# Antibody Fv variants against a Pseudomonas DUF1799 protein

The target is a DUF1799 domain-containing protein from an unclassified Pseudomonas: MTRADLPEVEHEVLADAWPAFRLFEAMSTQWRVGMGGAIGLDYSAIPPTASMLGMKRKEITEAFHDLRVMEAEALLIMSESK

Starting Fv, with heavy chain (HC) and light chain (LC) each numbered sequentially: VH: QVQLQESGPGLVAPSQSLSITCTVSGFLLGLGLVNWVRQPPGKGLEWLGMILGRGYTSYNSALKSRLSISKDNSKSQVFLKMNSLHTDDTARYYCARFSVLGDDYWGQGTTLTVSS VL: DIVLTQSPASLSASVGETVTITCRASGNVDNYLAWYQQKQGKSPQLLVYYVSNLADGVPSRFSGSGSGTQYSLKINSLQPEDFGSYYCQHFLKPPFTFGGGTKLEIK

The two are predicted to dock like this:
Amino acid sequence: MTRADLPEVEHEVLADAWPAFRLFEAMSTQWRVGMGGAIGLDYSAIPPTASMLGMKRKEITEAFHDLRVMEAEALLIMSESK
Amino acid sequence: QVQLQESGPGLVAPSQSLSITCTVSGFLLGLGLVNWVRQPPGKGLEWLGMILGRGYTSYNSALKSRLSISKDNSKSQVFLKMNSLHTDDTARYYCARFSVLGDDYWGQGTTLTVSS
Amino acid sequence: DIVLTQSPASLSASVGETVTITCRASGNVDNYLAWYQQKQGKSPQLLVYYVSNLADGVPSRFSGSGSGTQYSLKINSLQPEDFGSYYCQHFLKPPFTFGGGTKLEIK
Repeated sequence: MTRADLPEVEHEVLADAWPAFRLFEAMSTQWRVGMGGAIGLDYSAIPPTASMLGMKRKEITEAFHDLRVMEAEALLIMSESK
Repeated sequence: QVQLQESGPGLVAPSQSLSITCTVSGFLLGLGLVNWVRQPPGKGLEWLGMILGRGYTSYNSALKSRLSISKDNSKSQVFLKMNSLHTDDTARYYCARFSVLGDDYWGQGTTLTVSS
Repeated sequence: DIVLTQSPASLSASVGETVTITCRASGNVDNYLAWYQQKQGKSPQLLVYYVSNLADGVPSRFSGSGSGTQYSLKINSLQPEDFGSYYCQHFLKPPFTFGGGTKLEIK
């Protein structure tokens, strides 16, 4: 197993996505919910949440794509966990 | 409520491998971050690595060639593996969830002794 | 990797005194810094996060301050239950390294 290579590659990728993960985690109470469970994040909560984390507007914009990826994966995980 | 609990072998011979399991409850692994931290007797805390919900990992640079962190979301378990153990790896091993928002959840830790 | 250097490594102080522990980062951590207390035989417990926010249940005699690469934990009116070890940790980006620790003894 080539774990030595994986940590550096994963660390660099994770470091680029780390601001998006901080925002995603802070948004944990901001899911829109329907009859079958979560539908998606409430994007109107992004600016105030990011502001509390000290994120600048440019950082929020750059993080948004990764946030949407994390949202999609979370919805899948939640649906698989019932 | 978030809880974490470590389980491991307790005693392992040098040059063998370690496997410690962290069982979590109160959050889904796919949505969260789990860290591994160790503390040798009488010494400070050493961050070992982490795993993020998508399976991304990051490791302590000095130990990365010997460490592997993985998870099983369906069992709510995170696994720490370490190869080529030395007596210097004797420590209490913790899994923990901590965040910039002030989350602070630690397991009780499990002691590993590496001895002949 | 960002290295956190704590000082002092050990400290002895009397009940009622005020003490300050410092944490210097090898690079700017943008205020993503936390402080932990660890009592003998126990898991670490969060005291302060994001420089200056007290964790739930932490007495107001604890305070954190700093910015950039220089951070401090201050304990006013030291109490007997405050003895133990103290660690800083950063959360700017992985690896999330700890400081070397400060052992506080009450005399």

All structures and effects described here are model predictions, untested by experiment.

## CDR-H2

The first variant carries HC Leu52Ile, replacing a leucine that contacts target Leu14 and Phe21. The substitution is predicted to be favorable for binding and becomes the parent for the next variants. Isoleucine keeps Phe21 and reaches target Glu25 as the Fv repositions and HC Met50 gains target Trp18. Branching nearer the backbone may fit this surface better.

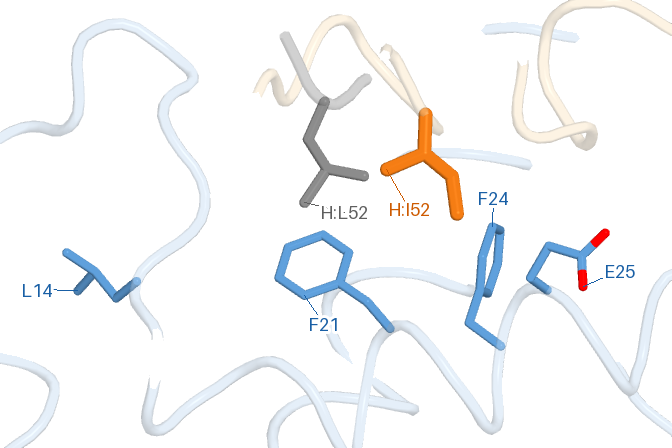
HC Leu52Ile near target Leu14, Phe21, Phe24 and Glu25, with the old side chain gray, the new one orange and target residues blue. Only one of the repeated predictions is pictured each time, with dashes for its possible hydrogen bonds; only those that persist from model to model count as bonds in the text.

HC Arg54Leu and HC Tyr56Gln replace an arginine salt-bridged to target Glu73 and a tyrosine that hydrogen-bonds to Glu73 and touches Phe21. In the model, this variant binds as strongly as the parent, which is retained. The leucine meets target Met70 and Glu73, and the glutamine His11 and Leu14. New nonpolar contact may offset the lost polar bonds.

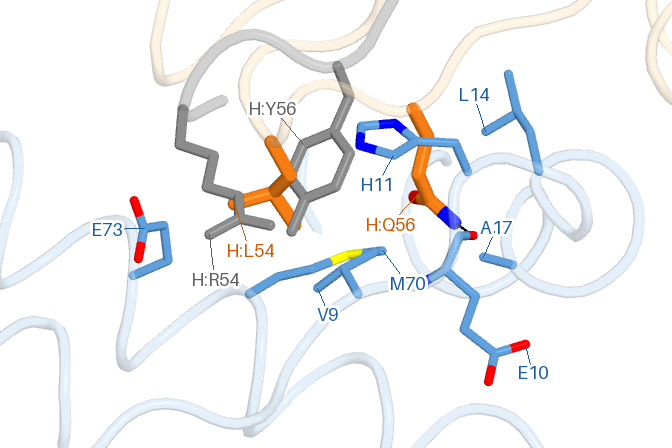
HC Arg54Leu and HC Tyr56Gln near target His11, Leu14, Met70 and Glu73.

## The light-chain loops and accompanying heavy-chain sites

LC Leu92Val shortens a residue whose backbone hydrogen-bonds to target Arg22. Relative to the parent, it makes the Fv an equivalent predicted binder and is not adopted. Valine keeps the bond, probably because a backbone interaction depends little on the side chain.

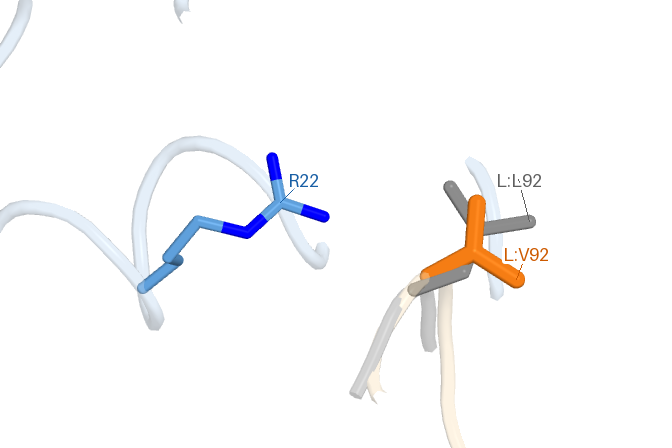
LC Leu92Val beside target Arg22.

LC Pro94Val replaces a proline resting against target Trp18. With this substitution, the Fv is expected to bind less strongly, so proline stays. Valine contacts target Ala15 instead, and the Fv moves, separating HC Leu31 from target Trp31 and Met78. The compact proline ring may suit the tryptophan better than a branched side chain does.

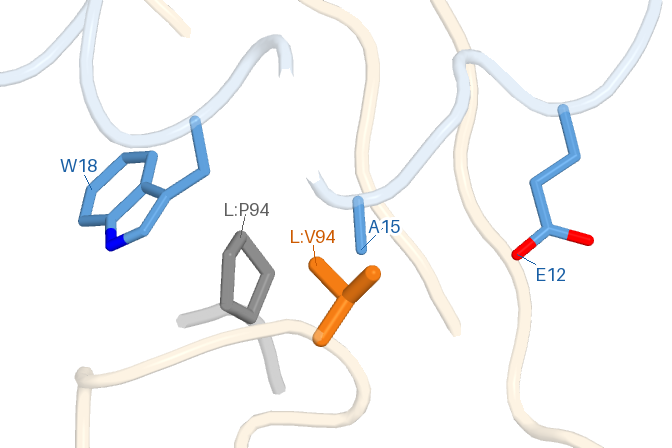
LC Pro94Val near target Glu12, Ala15 and Trp18.

HC Gly55Arg alters a glycine that grazes target His11, while LC Tyr50Asp removes a ring lying against target Leu53. The pair is computed to be neutral for binding and is set aside. Neither new residue makes a lasting target contact. The Fv resettles with HC Leu31 against target Phe24, Met70 and Glu73, which may compensate.

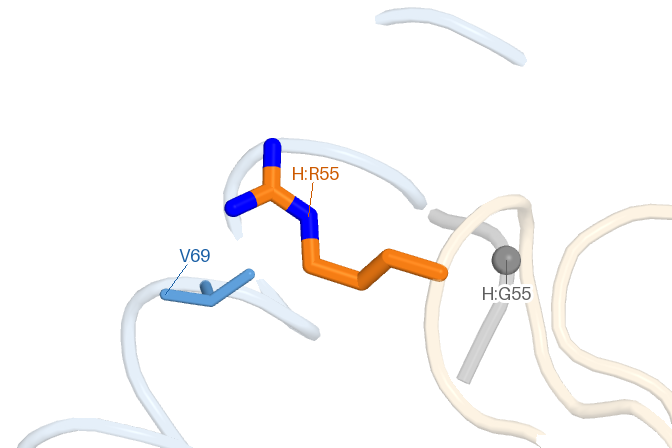
HC Gly55Arg near target Val69, with the old binder laid onto the new pose.

LC Tyr32Trp enlarges a residue that touches target Arg22 and Leu53, hydrogen-bonding to the former and to the backbone of the latter. Modelled binding matches that of the parent, which stands. Tryptophan loses the hydrogen bonds but still covers both residues, suggesting that a broad aromatic face is sufficient here.

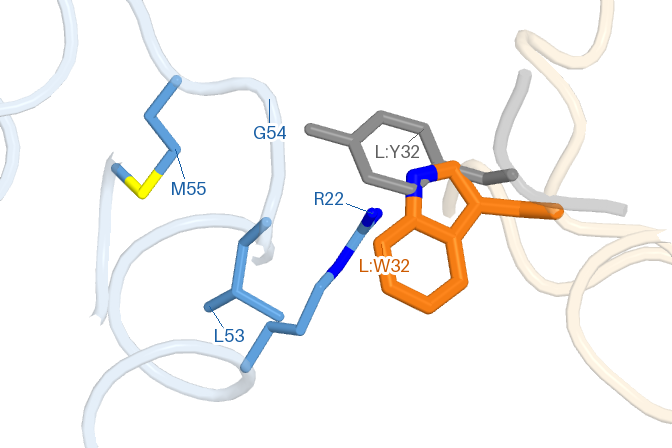
LC Tyr32Trp with target Arg22, Leu53, Gly54 and Met55.

HC Arg97Leu replaces an arginine salt-bridged to target Glu25, and LC Leu92Phe enlarges the residue bonded through its backbone to target Arg22. Together they make the Fv a poorer predicted binder than the parent and are dropped. Phenylalanine preserves the backbone bond, whereas the leucine does not engage the target. The missing salt bridge is the likelier cause, although neither substitution is examined alone.

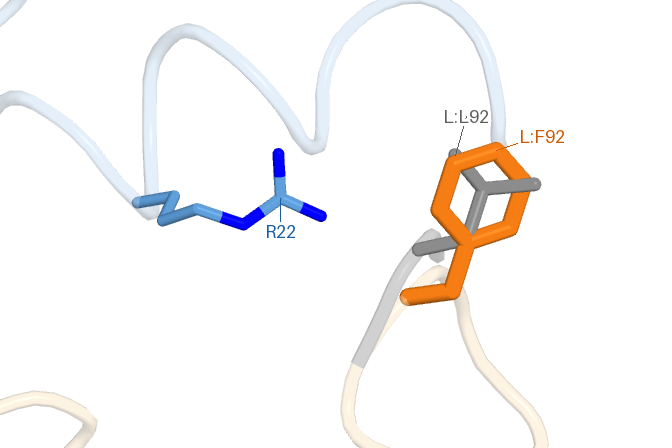
LC Leu92Phe beside target Arg22.

## CDR-L3 paired with CDR-H2 and CDR-H1

HC Gly53Leu adds a side chain where glycine only brushes target Ile77, and LC Pro94Ala trims the contact partner of target Trp18. So modified, the Fv is expected to bind just as strongly, and the parent is kept. The leucine reaches target Phe24, Met70 and Ile77, and alanine, unlike valine, holds Trp18. The Fv also shifts, and contacts lost elsewhere may cancel those gained.

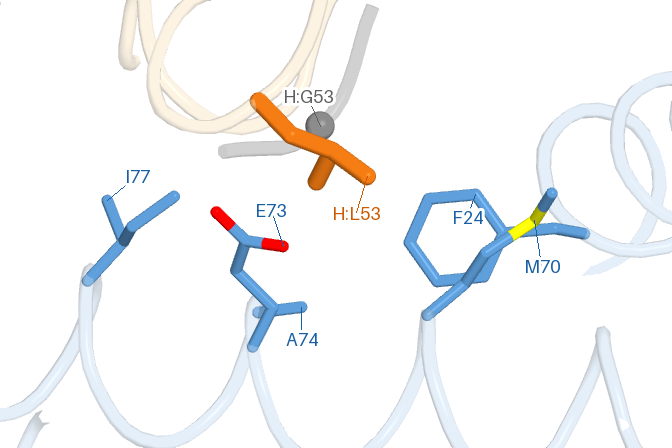
HC Gly53Leu among target Phe24, Met70, Glu73, Ala74 and Ile77.

HC Gly53Leu is next combined with LC Phe96Leu, at another residue touching target Trp18. This pair is predicted to be favorable for binding, and both substitutions enter the parent. LC Leu96 retains Trp18, while HC Leu53 lies against target Phe24, Met70, Glu73, Ala74 and Ile77. Filling this largely hydrophobic patch plausibly helps, but the preceding variant shows that it does not guarantee a gain, and the two contributions cannot be separated.

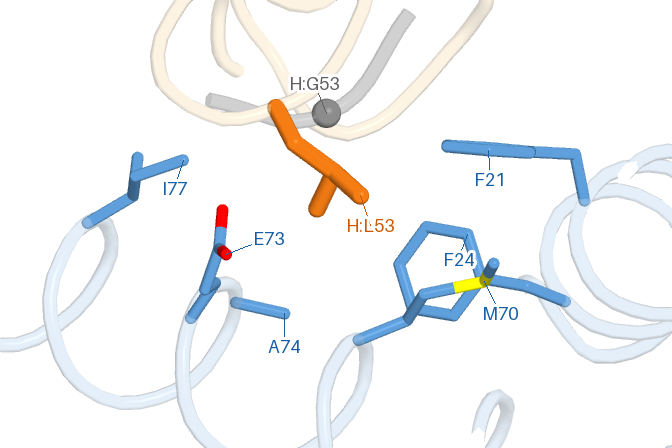
HC Gly53Leu among target Phe21, Phe24, Met70, Glu73, Ala74 and Ile77.

HC Leu33Ile and LC Phe91Tyr both alter residues at target Trp18. The leucine touches it and makes a backbone hydrogen bond to target Glu25, while the phenylalanine backbone bonds to Trp18 itself. The variant is computed to bind more strongly than the parent and succeeds it. In an adjusted orientation, isoleucine lies against Trp18 and Glu25, and tyrosine keeps its backbone bond and adds contact with target Arg22. Either may improve the fit along this helix.

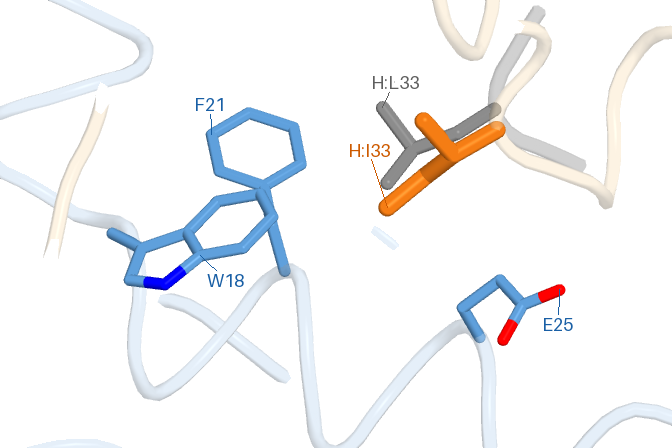
HC Leu33Ile with target Trp18, Phe21 and Glu25.

## The loops around the two target helices

HC Tyr59Phe removes the hydroxyl from a residue in marginal contact with target His11. The result is a predicted binder equivalent to the parent, and it is not carried forward. Phenylalanine forms no persistent target contact, consistent with a peripheral position.

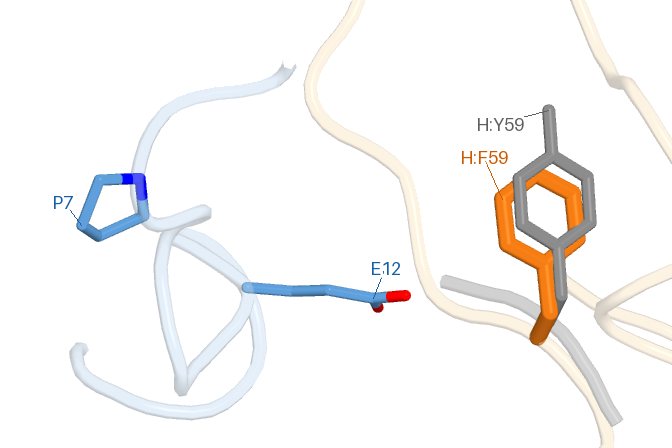
HC Tyr59Phe with target Pro7 and Glu12.

HC Ile33Ala truncates the side chain against target Trp18 and Glu25, while HC Gly55Asp changes a glycine with no regular target partner. With both, the Fv is expected to bind less strongly, and the pair is discarded. Alanine offers only a backbone hydrogen bond to Glu25, and aspartate lightly touches target Glu10. Lost packing, charge repulsion or both could be responsible.

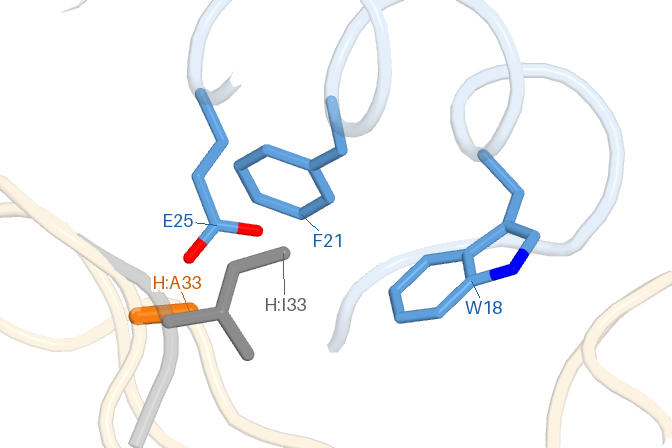
HC Ile33Ala with target Trp18, Phe21 and Glu25.

LC Tyr32Asp and LC Tyr50Thr remove two rings, the first touching target Arg22 and hydrogen-bonding to the target Leu53 backbone, the second lying on target Gly54. The combination is modelled as unfavorable for binding, leaving the parent in place. Aspartate forms a salt bridge with Arg22, but threonine falls out of contact and the Fv reorients. Since an earlier variant tolerates losing LC Tyr50, the ring at position 32 may matter more, and a salt bridge appears not to compensate.

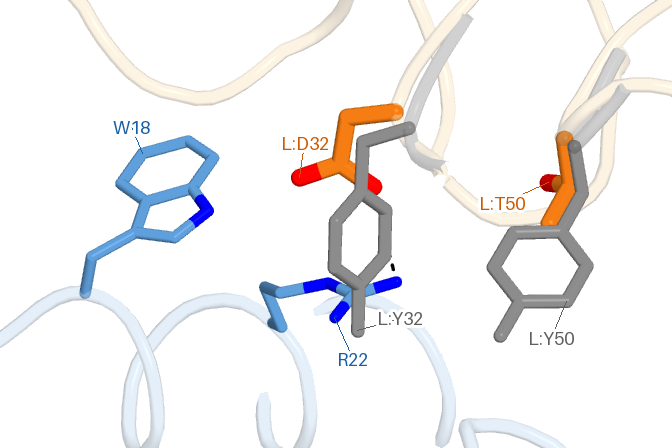
LC Tyr32Asp and LC Tyr50Thr with target Trp18 and Arg22, with the old binder laid onto the new pose.

HC Tyr56Arg replaces a tyrosine that spans target Val13, Phe21 and Glu73 and hydrogen-bonds to the glutamate. This variant is predicted to bind far less strongly than the parent and is rejected. Arginine reaches only target Leu14, and HC Arg54 ends up near the like-charged target Arg3. Glutamine is tolerated here alongside HC Arg54Leu in an earlier parent, so the penalty may reflect added positive charge as well as the missing ring.

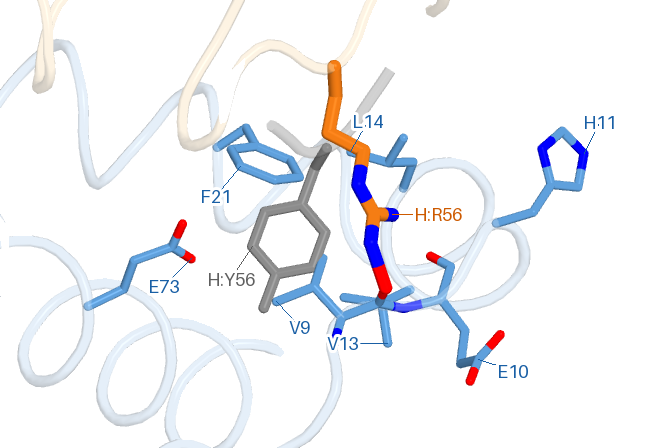
HC Tyr56Arg near target Val13, Leu14, Phe21 and Glu73.

HC Gly30Ala adds a methyl group where glycine skims target Ile77. Relative to the parent, it makes the Fv a better predicted binder and is adopted. Alanine sits against Ile77, and HC Arg54 gains a backbone hydrogen bond to target Glu73. The methyl probably closes a small hydrophobic gap and may also steady the loop.

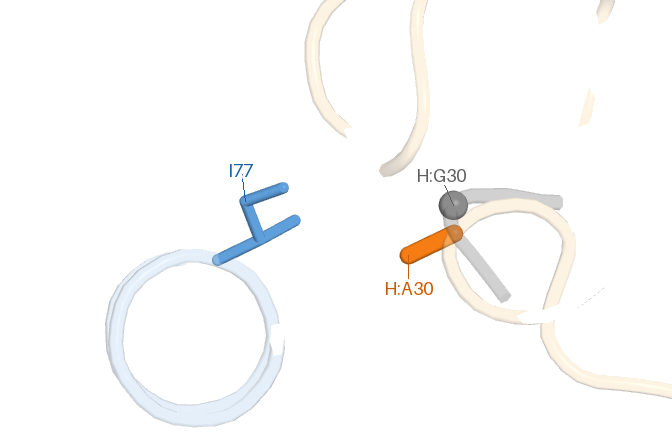
HC Gly30Ala beside target Ile77.

## The assembled interface

This last variant is the best overall, with a confidently modelled interface and much stronger predicted binding than the starting Fv. It carries HC Gly30Ala, Leu33Ile, Leu52Ile and Gly53Leu, together with LC Phe91Tyr and Phe96Leu.

Final sequence: VH: QVQLQESGPGLVAPSQSLSITCTVSGFLLALGIVNWVRQPPGKGLEWLGMIILRGYTSYNSALKSRLSISKDNSKSQVFLKMNSLHTDDTARYYCARFSVLGDDYWGQGTTLTVSS VL: DIVLTQSPASLSASVGETVTITCRASGNVDNYLAWYQQKQGKSPQLLVYYVSNLADGVPSRFSGSGSGTQYSLKINSLQPEDFGSYYCQHYLKPPLTFGGGTKLEIK

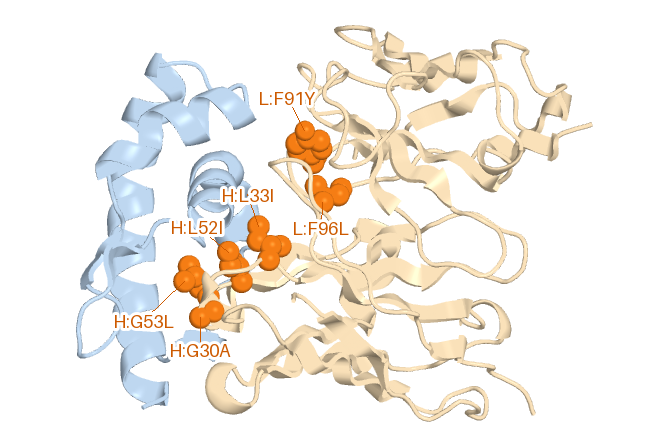
The final complex, with the target pale blue, the binder pale orange and side chains that differ from the start shown as orange spheres.

The predictions favor aliphatic side chains across the target's hydrophobic helical surface: isoleucine at HC 52 against Phe21 and Phe24, alanine at HC 30 against Ile77, and leucine at HC 31 against Trp31 and Met78. Leucine at HC 53, covering Phe24, Met70 and Ile77, and isoleucine at HC 33, against Trp18, are also favored, though only as members of pairs.

Around this core, the predictions favor tyrosine at HC 56 for target Phe21 and Glu73, arginine at HC 97 for target Glu25, an aromatic ring at LC 32 for target Arg22 and Leu53, and a compact residue at LC 94 for target Trp18. LC 91 and 92 supply backbone hydrogen bonds, and LC 92 and HC 59 accept conservative changes.

The predictions weigh most heavily against arginine at HC 56. They also disfavor valine at LC 94 and the combinations that remove HC Arg97, truncate HC Ile33 or strip both rings from LC 32 and 50.